The target was a metal-dependent transcriptional regulator from Bacillota, or possibly one domain of that protein.

Target sequence: MHQIRDSKENYLEGIYVLQEETGHVRSVDLARHLNLSRASVSNAVKKMEEEGYVIMEKDGELRLTEQGAAIGQMIDERHKTLKDLLMYVGVDEDLAEYDACRMEHAISKETFQILKDYLDKHVPEVLENVE

The site considered here was a largely helical surface between target residues L82 and V123. Each candidate was a mutated copy of the best binder so far, the incumbent, and was compared with it. All structures and binding outcomes were computed, and none was measured experimentally.

Starting binder: HPSRRIRRLAREIARNFVRALRQLARADDLEEELEEPGDPRGRRRGRRRSPRELRREIRELREAADASLRRAFRLLRELERLEAESQ

This is the structural model for those sequences.
Amino acid sequence: MHQIRDSKENYLEGIYVLQEETGHVRSVDLARHLNLSRASVSNAVKKMEEEGYVIMEKDGELRLTEQGAAIGQMIDERHKTLKDLLMYVGVDEDLAEYDACRMEHAISKETFQILKDYLDKHVPEVLENVE
Amino acid sequence: HPSRRIRRLAREIARNFVRALRQLARADDLEEELEEPGDPRGRRRGRRRSPRELRREIRELREAADASLRRAFRLLRELERLEAESQ
């Protein structure tokens, strides 16, 4: 099974997105969403709980702390913005999704803010789907 | 036509941002390769890059990305001037 990158940001983004889409997130849902093994996800969730980003409830449901949600939301916004920018310049949706996943961690916060300010002012149609 | 020029410039700015971000993403991929111990299963002898070669390529990608971002910002200032003149 191909393993997608195990960065904390990918896990927090995944939990954030699944919570928004379904309202209920368990480790198995996260593993399926990220295409990762359940063992890898279990280890990452335990670490993130120790670090104060995630809480595992008694019924096995995952919940983001305020700190975890802030990171998850930030990366989700970055992903959506980069995907829409790629499509704006002519990249098809599937390739844009793949490239956005790789690019979202490579850009500094400062550079992303400059890009977002540019899009908001001059190409607002790119930002219409990022909320 | 001014509106056509403005639209063309906006697209060129976007292309330079995309180019820079692809180069940065590639540099990050190579940096991850540099930090890994050798992969006993996956590295072919004739395709192995030395740490020195990887660091050189990473530097070159980051320099190219910086150049692309500087071009994007220069074009953005030009676009802002054209928009101000169109008011």

This two-helix minibinder was the first incumbent. It could not be placed reliably on the target, so none of its residues had known partners there.

## Candidate 1

I13→Y put an aromatic ring on the binder's first helix, where I13 had no established contact. Predicted affinity was lower, and the mutation was dropped. The binding mode remained uncertain, so no contact could explain the loss.

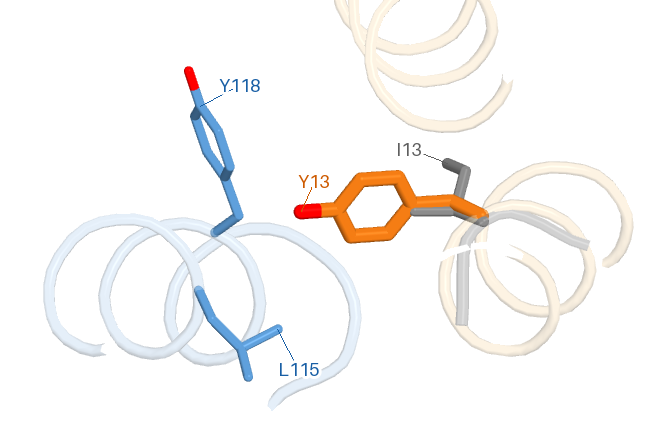
I13→Y near target L115 and Y118, with the old side chain gray, the new one orange and target residues blue, as in all close-ups. Throughout, dashed lines are the polar contacts of just the one model drawn; the text goes by what most predictions agree on, which may be fewer bonds.

## Candidate 2

F73→W enlarged an aromatic residue of the second helix that had no known partner. The mutation was predicted to be harmless, but it brought neither a gain nor a dependable placement and was not kept.

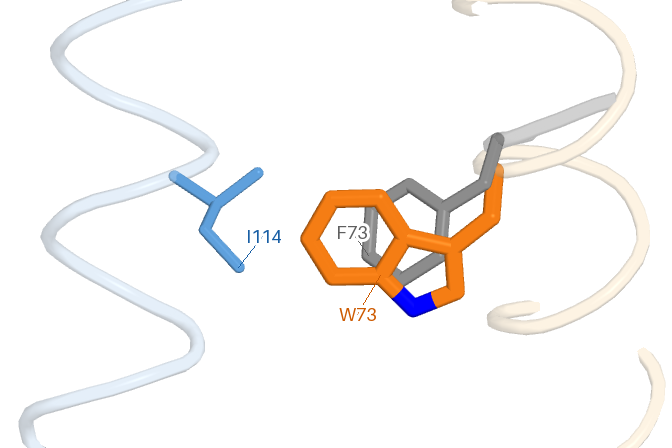
F73→W near target I114.

## Candidate 3

I13→T/V18→W/L79→R replaced aliphatic residues on both helices, none with a defined contact. This candidate was expected to be a weaker binder and was discarded. Its position was still unresolved, and the mutations' effects could not be separated.

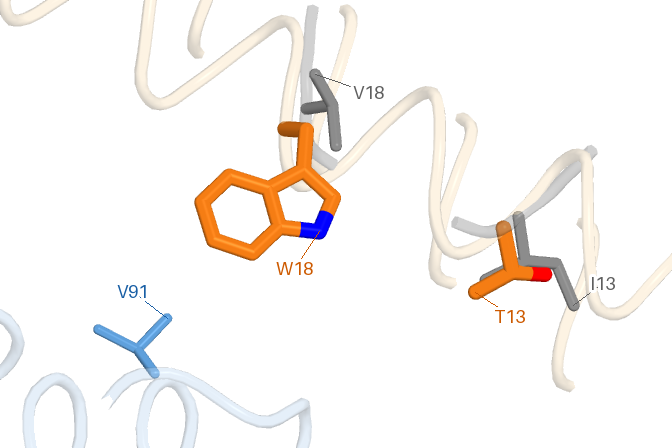
V18→W and I13→T near target V91, with the old binder laid onto the new pose.

## Candidate 4

A14→E/L24→Y/E80→D added a charge and a ring to the first helix and shortened an acid on the second, all at positions without assigned partners. The set was predicted to weaken binding and was rejected. No credible interface emerged to show why.

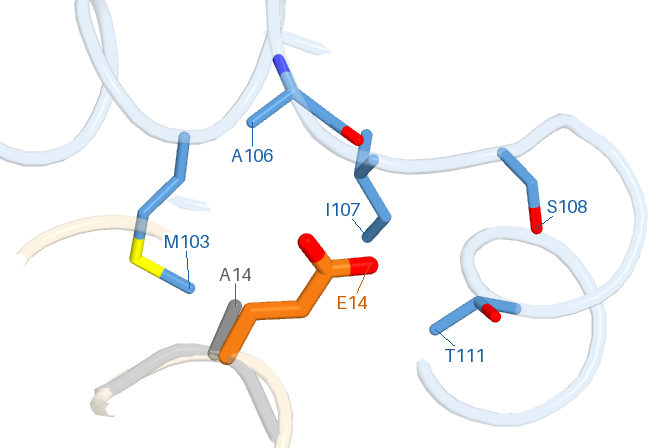
A14→E near target M103, A106 and I107, with the old binder laid onto the new pose.

## Candidate 5

R11→E/A25→K/D29→W redistributed charge along the first helix, where the old residues had no known contacts. Predicted affinity fell, leaving the incumbent in place. The complex was again too uncertain to interpret.

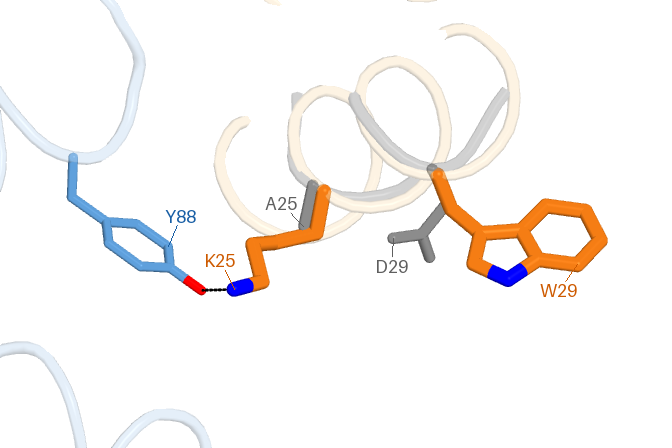
A25→K and D29→W near target Y88, with the old binder laid onto the new pose.

## Candidate 6

E80→V exchanged a second-helix acid with no established partner for a branched hydrophobic residue. It was predicted to be harmful and was set aside. Valine suits helices less well than glutamate, but without a reliable placement that explanation was speculative.

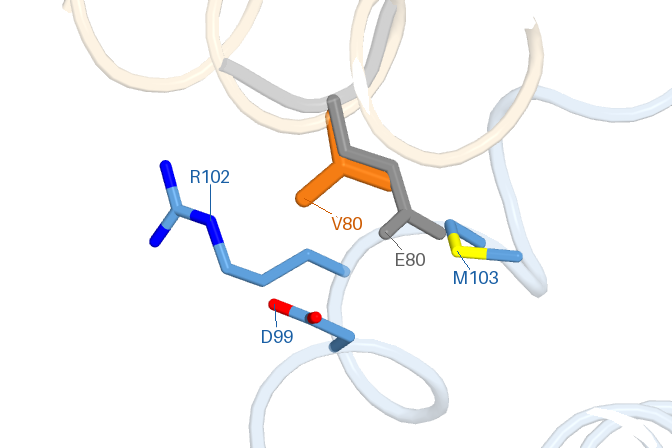
E80→V near target D99, R102 and M103, with the old binder laid onto the new pose.

## Candidate 7

F17→L/L21→N/L24→Y altered a hydrophobic stripe on the first helix whose contacts were undetermined. The combination was predicted to diminish binding and was not retained. The binder still had no settled position from which to infer a cause.

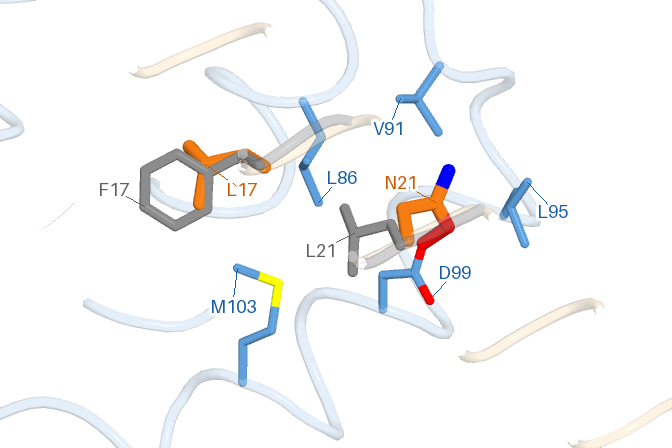
L21→N and F17→L near target L86, V91 and M103, with the old binder laid onto the new pose.

## Candidate 8

F17→H/L21→M/E83→A changed the same stripe and removed a second-helix acid, none of these residues having known partners. A weaker binder was expected, so the starting design remained the incumbent. Here too, no trustworthy contacts were available.

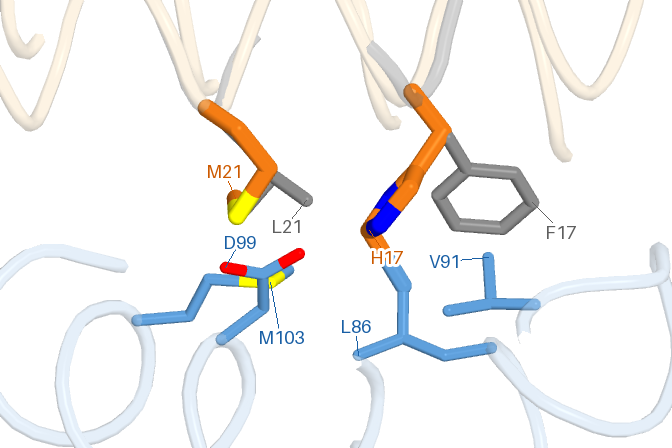
L21→M and F17→H near target L86, V91 and M103, with the old binder laid onto the new pose.

## Candidate 9

A10→N introduced an amide early in the first helix, where the alanine had no defined contact. The mutation was predicted to boost binding greatly, and this candidate became the incumbent.

The binder now took up a well-defined position. N10 hydrogen-bonded to target Y118 through both its backbone and its side chain, and rested against target V123. Hydrogen bonds depend on direction, so an amide here may have helped fix the helix in one register, as alanine's methyl group could not.

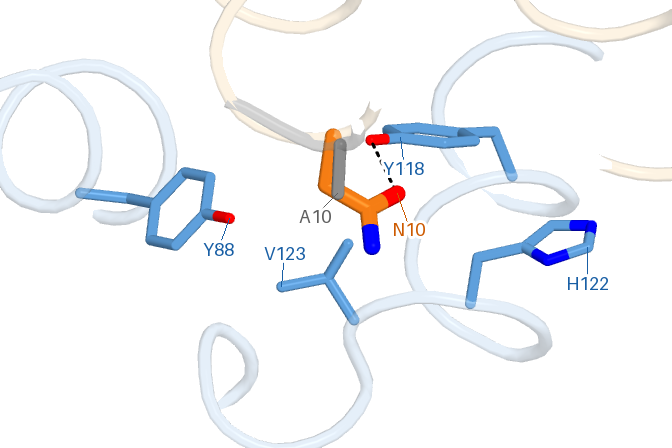
A10→N among target Y88, Y118, H122 and V123.

## Candidate 10

R22→Y replaced a first-helix arginine that formed a salt bridge with target D99 and lay against target M103. Predicted affinity was higher, and the mutation was carried forward alongside N10.

Y22 hydrogen-bonded to target D99 and packed against it and against target L86 and M103, while binder L21 gained contact with target L82. Tyrosine probably suited this boundary between polar and nonpolar surface, since its ring could cover hydrophobic side chains while its hydroxyl still engaged the acid.

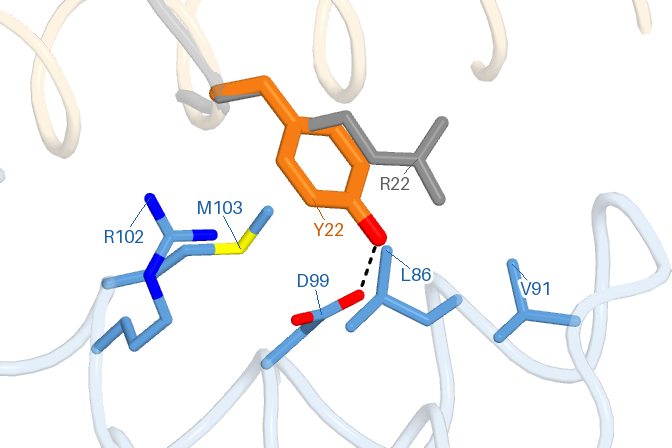
R22→Y among target L86, D99 and M103.

## Candidate 11

In D28→H/D29→E/L82→A, binder D28 had rested on target A106, and binder D29 had formed a salt bridge with target R102. Binder L82, on the second helix, had no consistent target contact. The candidate was expected to be a stronger binder, and all three mutations entered the incumbent.

H28 touched target H105 as well as A106, E29 preserved the salt bridge, and binder A82 stayed clear of the target. The histidine ring's wider coverage or the glutamate's longer reach may have helped, but no mutation was tested alone.

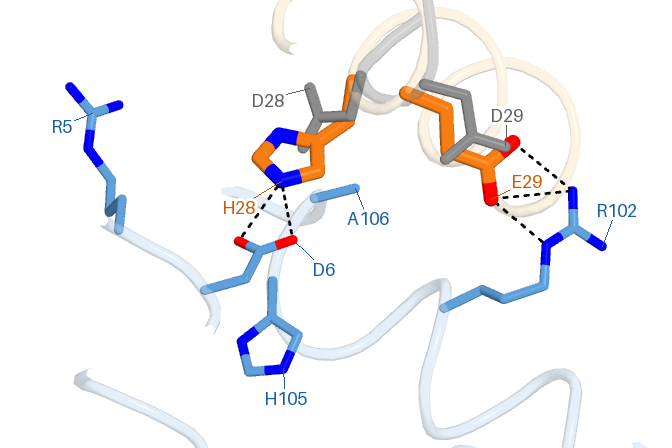
D28→H and D29→E near target R102, H105 and A106.

## Candidate 12

R70→D reversed the charge of a second-helix residue that made no lasting contact with the target. Predicted affinity was essentially unchanged, and the incumbent stood. D70 also stayed off the interface, which probably explained the tolerance.

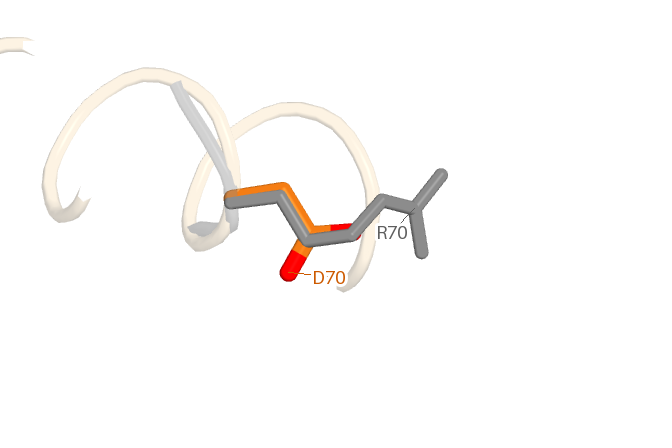
R70→D, with no target residue close enough to be drawn.

## Candidate 13

I13→V trimmed a first-helix side chain that lay against target Y118. It was predicted to be harmless, though it offered no advantage and was not adopted.

V13 still reached target Y118. Binder N10 traded contact with target V123 for a hydrogen bond to the backbone of target H122, while binder R11 and F17 gained contacts with target Y88 and I114, respectively. The smaller aliphatic residue apparently sufficed.

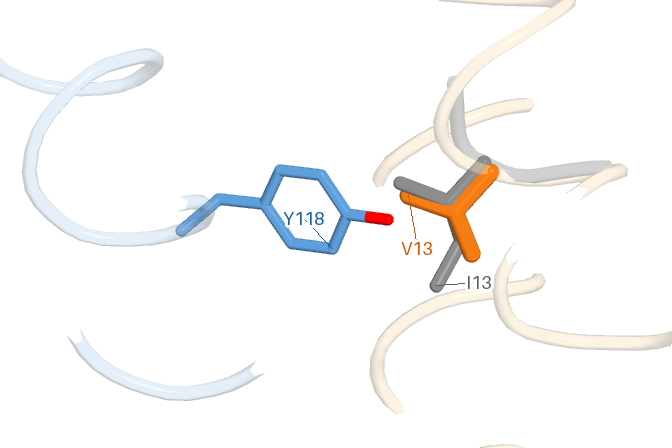
I13→V beside target Y118.

## Candidate 14

A14→W/E32→K/L79→F changed an alanine set against target Y88, a glutamate with no persistent contact, and a leucine resting on target H122. Predicted affinity was far lower, and the set was rejected.

W14 contacted target L85, Y88, V89, Y118, L119 and V123, K32 formed a salt bridge with target D6, and F79 stayed on target H122. However, binder N10 lost its backbone hydrogen bond to target Y118 and its contact with target V123, and binder E83 lost its hydrogen bond to target H122. The bulky tryptophan may have displaced its neighbours, although it was not tested alone. More contacts did not ensure a better predicted fit.

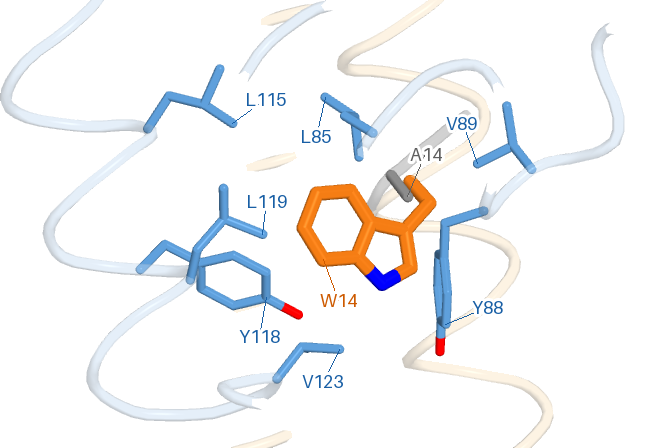
A14→W among target L85, Y88, V89, Y118 and V123.

## Candidate 15

E35→D shortened a first-helix acid that had no regular partner. Predicted binding hardly changed, so the mutation was left out. D35 hydrogen-bonded to target H2, and binder E80 gained a salt bridge with target K121. Such peripheral polar pairs compete with water and probably contributed little.

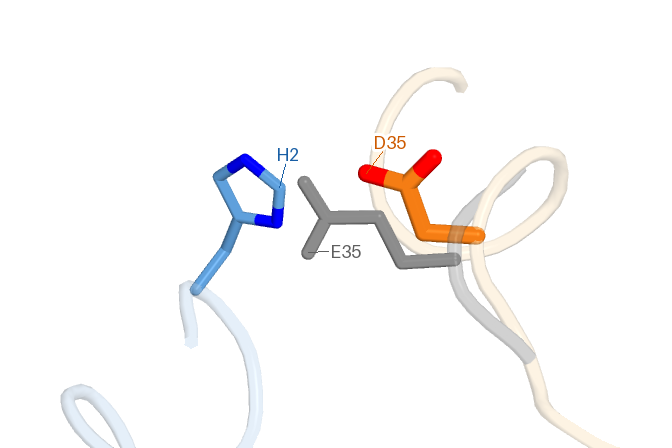
E35→D beside target H2.

## Candidate 16

A25→F enlarged a first-helix residue nestled against target R102 and M103. It was predicted to weaken binding severely and was discarded.

F25 kept both contacts and added target A106, and binder R11 reached target Y88, but binder L69 lost target T111. The helix seemed to approach too closely here to accommodate a ring, which may have shifted the binder and loosened its second helix.

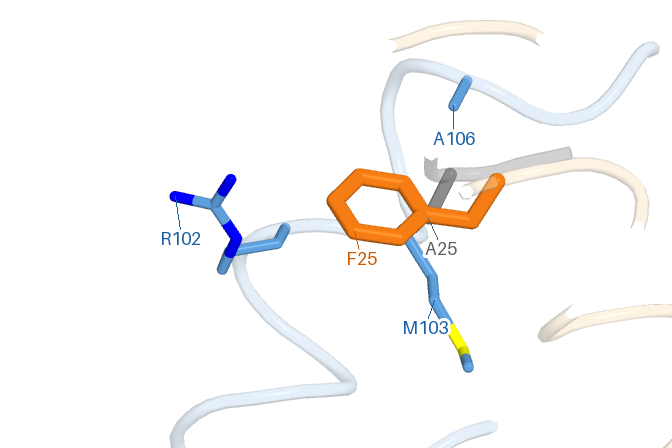
A25→F against target R102, M103 and A106.

## Candidate 17

R15→Q/F17→N/E80→A altered a phenylalanine packed against target L115 and Y118, together with R15 and E80, which only grazed target V89 and H122, respectively. This candidate was expected to be a much weaker binder and was not kept.

Q15 settled against target V89, and A80 had no stable contact. N17 retained target L115 but lost Y118, while binder L69 and F73 lost target T111 and I114. Replacing a large nonpolar ring with a small amide was the likeliest cause, though the other mutations may have contributed.

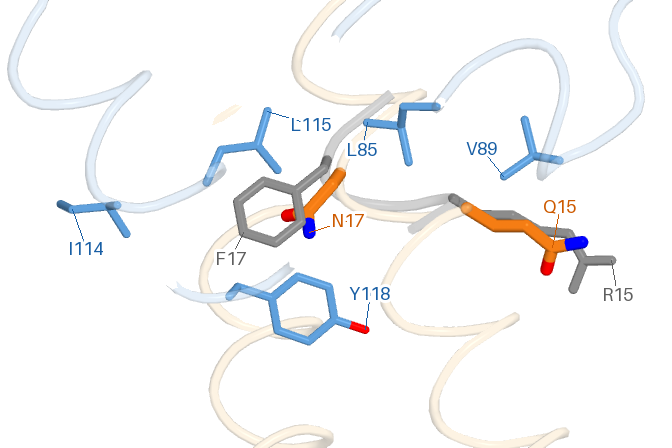
F17→N and R15→Q near target V89, L115 and Y118.

## Candidate 18

N10→Q/L24→E/E80→N lengthened the amide that engaged target Y118 and V123, and changed residues that merely brushed target A106 and H122, respectively. Predicted affinity was about the same, and the incumbent was retained.

Q10 kept the backbone hydrogen bond to target Y118 and the contact with target V123, but its side chain now bonded to the backbone of target H122. E24 and N80 remained marginal, and binder F17 gained target I114. Either amide therefore seemed able to anchor this end of the helix.

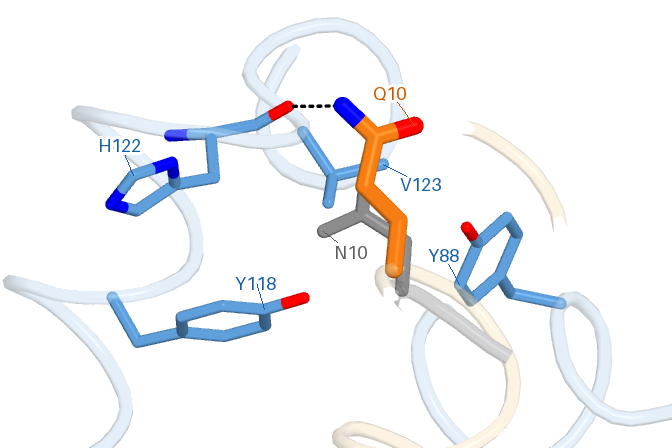
N10→Q among target Y118, H122 and V123.

## Candidate 19

F17→E/L21→S/E80→Q put polar residues in place of F17, which lay on target L115 and Y118, and L21, which lay on target L82, M103 and I107. Binder E80 had only skimmed target H122. The set was predicted to be very harmful and was rejected.

The binder could no longer be placed reliably. A charge and a small hydroxyl-bearing side chain probably could not replace the hydrophobic centre of the interface, although the individual effects were unresolved.

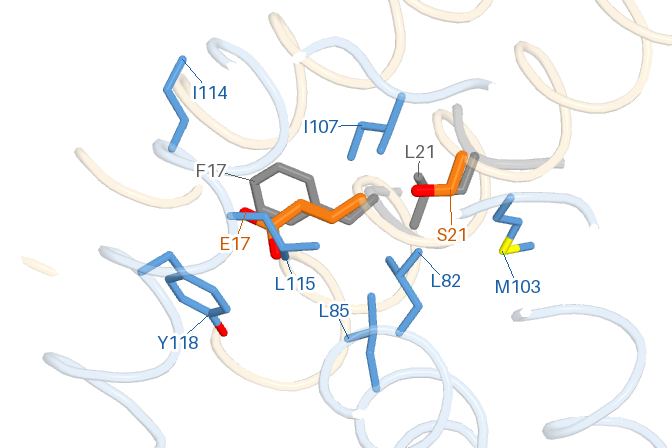
L21→S and F17→E near target L82, M103, L115 and Y118, with the variant laid onto the earlier design's pose.

## The resulting design and the target's preferences

The best design was candidate 11, which carried A10→N/R22→Y/D28→H/D29→E/L82→A. Its interface was modelled with confidence, and its predicted affinity was far higher than that of the starting binder.

Final binder: HPSRRIRRLNREIARNFVRALYQLARAHELEEELEEPGDPRGRRRGRRRSPRELRREIRELREAADASLRRAFRLLRELERAEAESQ

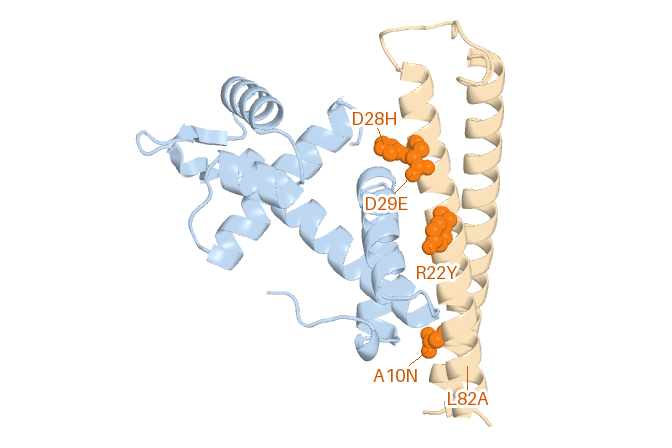
The final complex, with the target pale blue, the binder pale orange and side chains differing from the start as orange spheres.

The predictions favored a first helix with a hydrophobic centre: F17 on target L115 and Y118, V18 on target L85, L86 and V89, and L21 on target L82, M103 and I107. Isoleucine or valine served at binder position 13. Polar anchors flanked this centre, with an amide at position 10 by target Y118 and a tyrosine at position 22 bridging target L86, M103 and D99. Further along, H28 against target H105 and A106 and the acid E29 opposite target R102 were favored as part of a joint change. The second helix added nonpolar contacts from L69, F73, L76 and L79 along target T111, I114, Y118 and H122, with E83 hydrogen-bonded to the last of these.

The predictions argued against bulk at binder position 25 and, on evidence from combined mutations only, against bulk at 14 and polar residues at 17 and 21. Peripheral changes at 35 and 70 offered little. Overall, they favored a close-fitting hydrophobic face, with small residues where the helix approached the target and hydrogen bonds at its edges.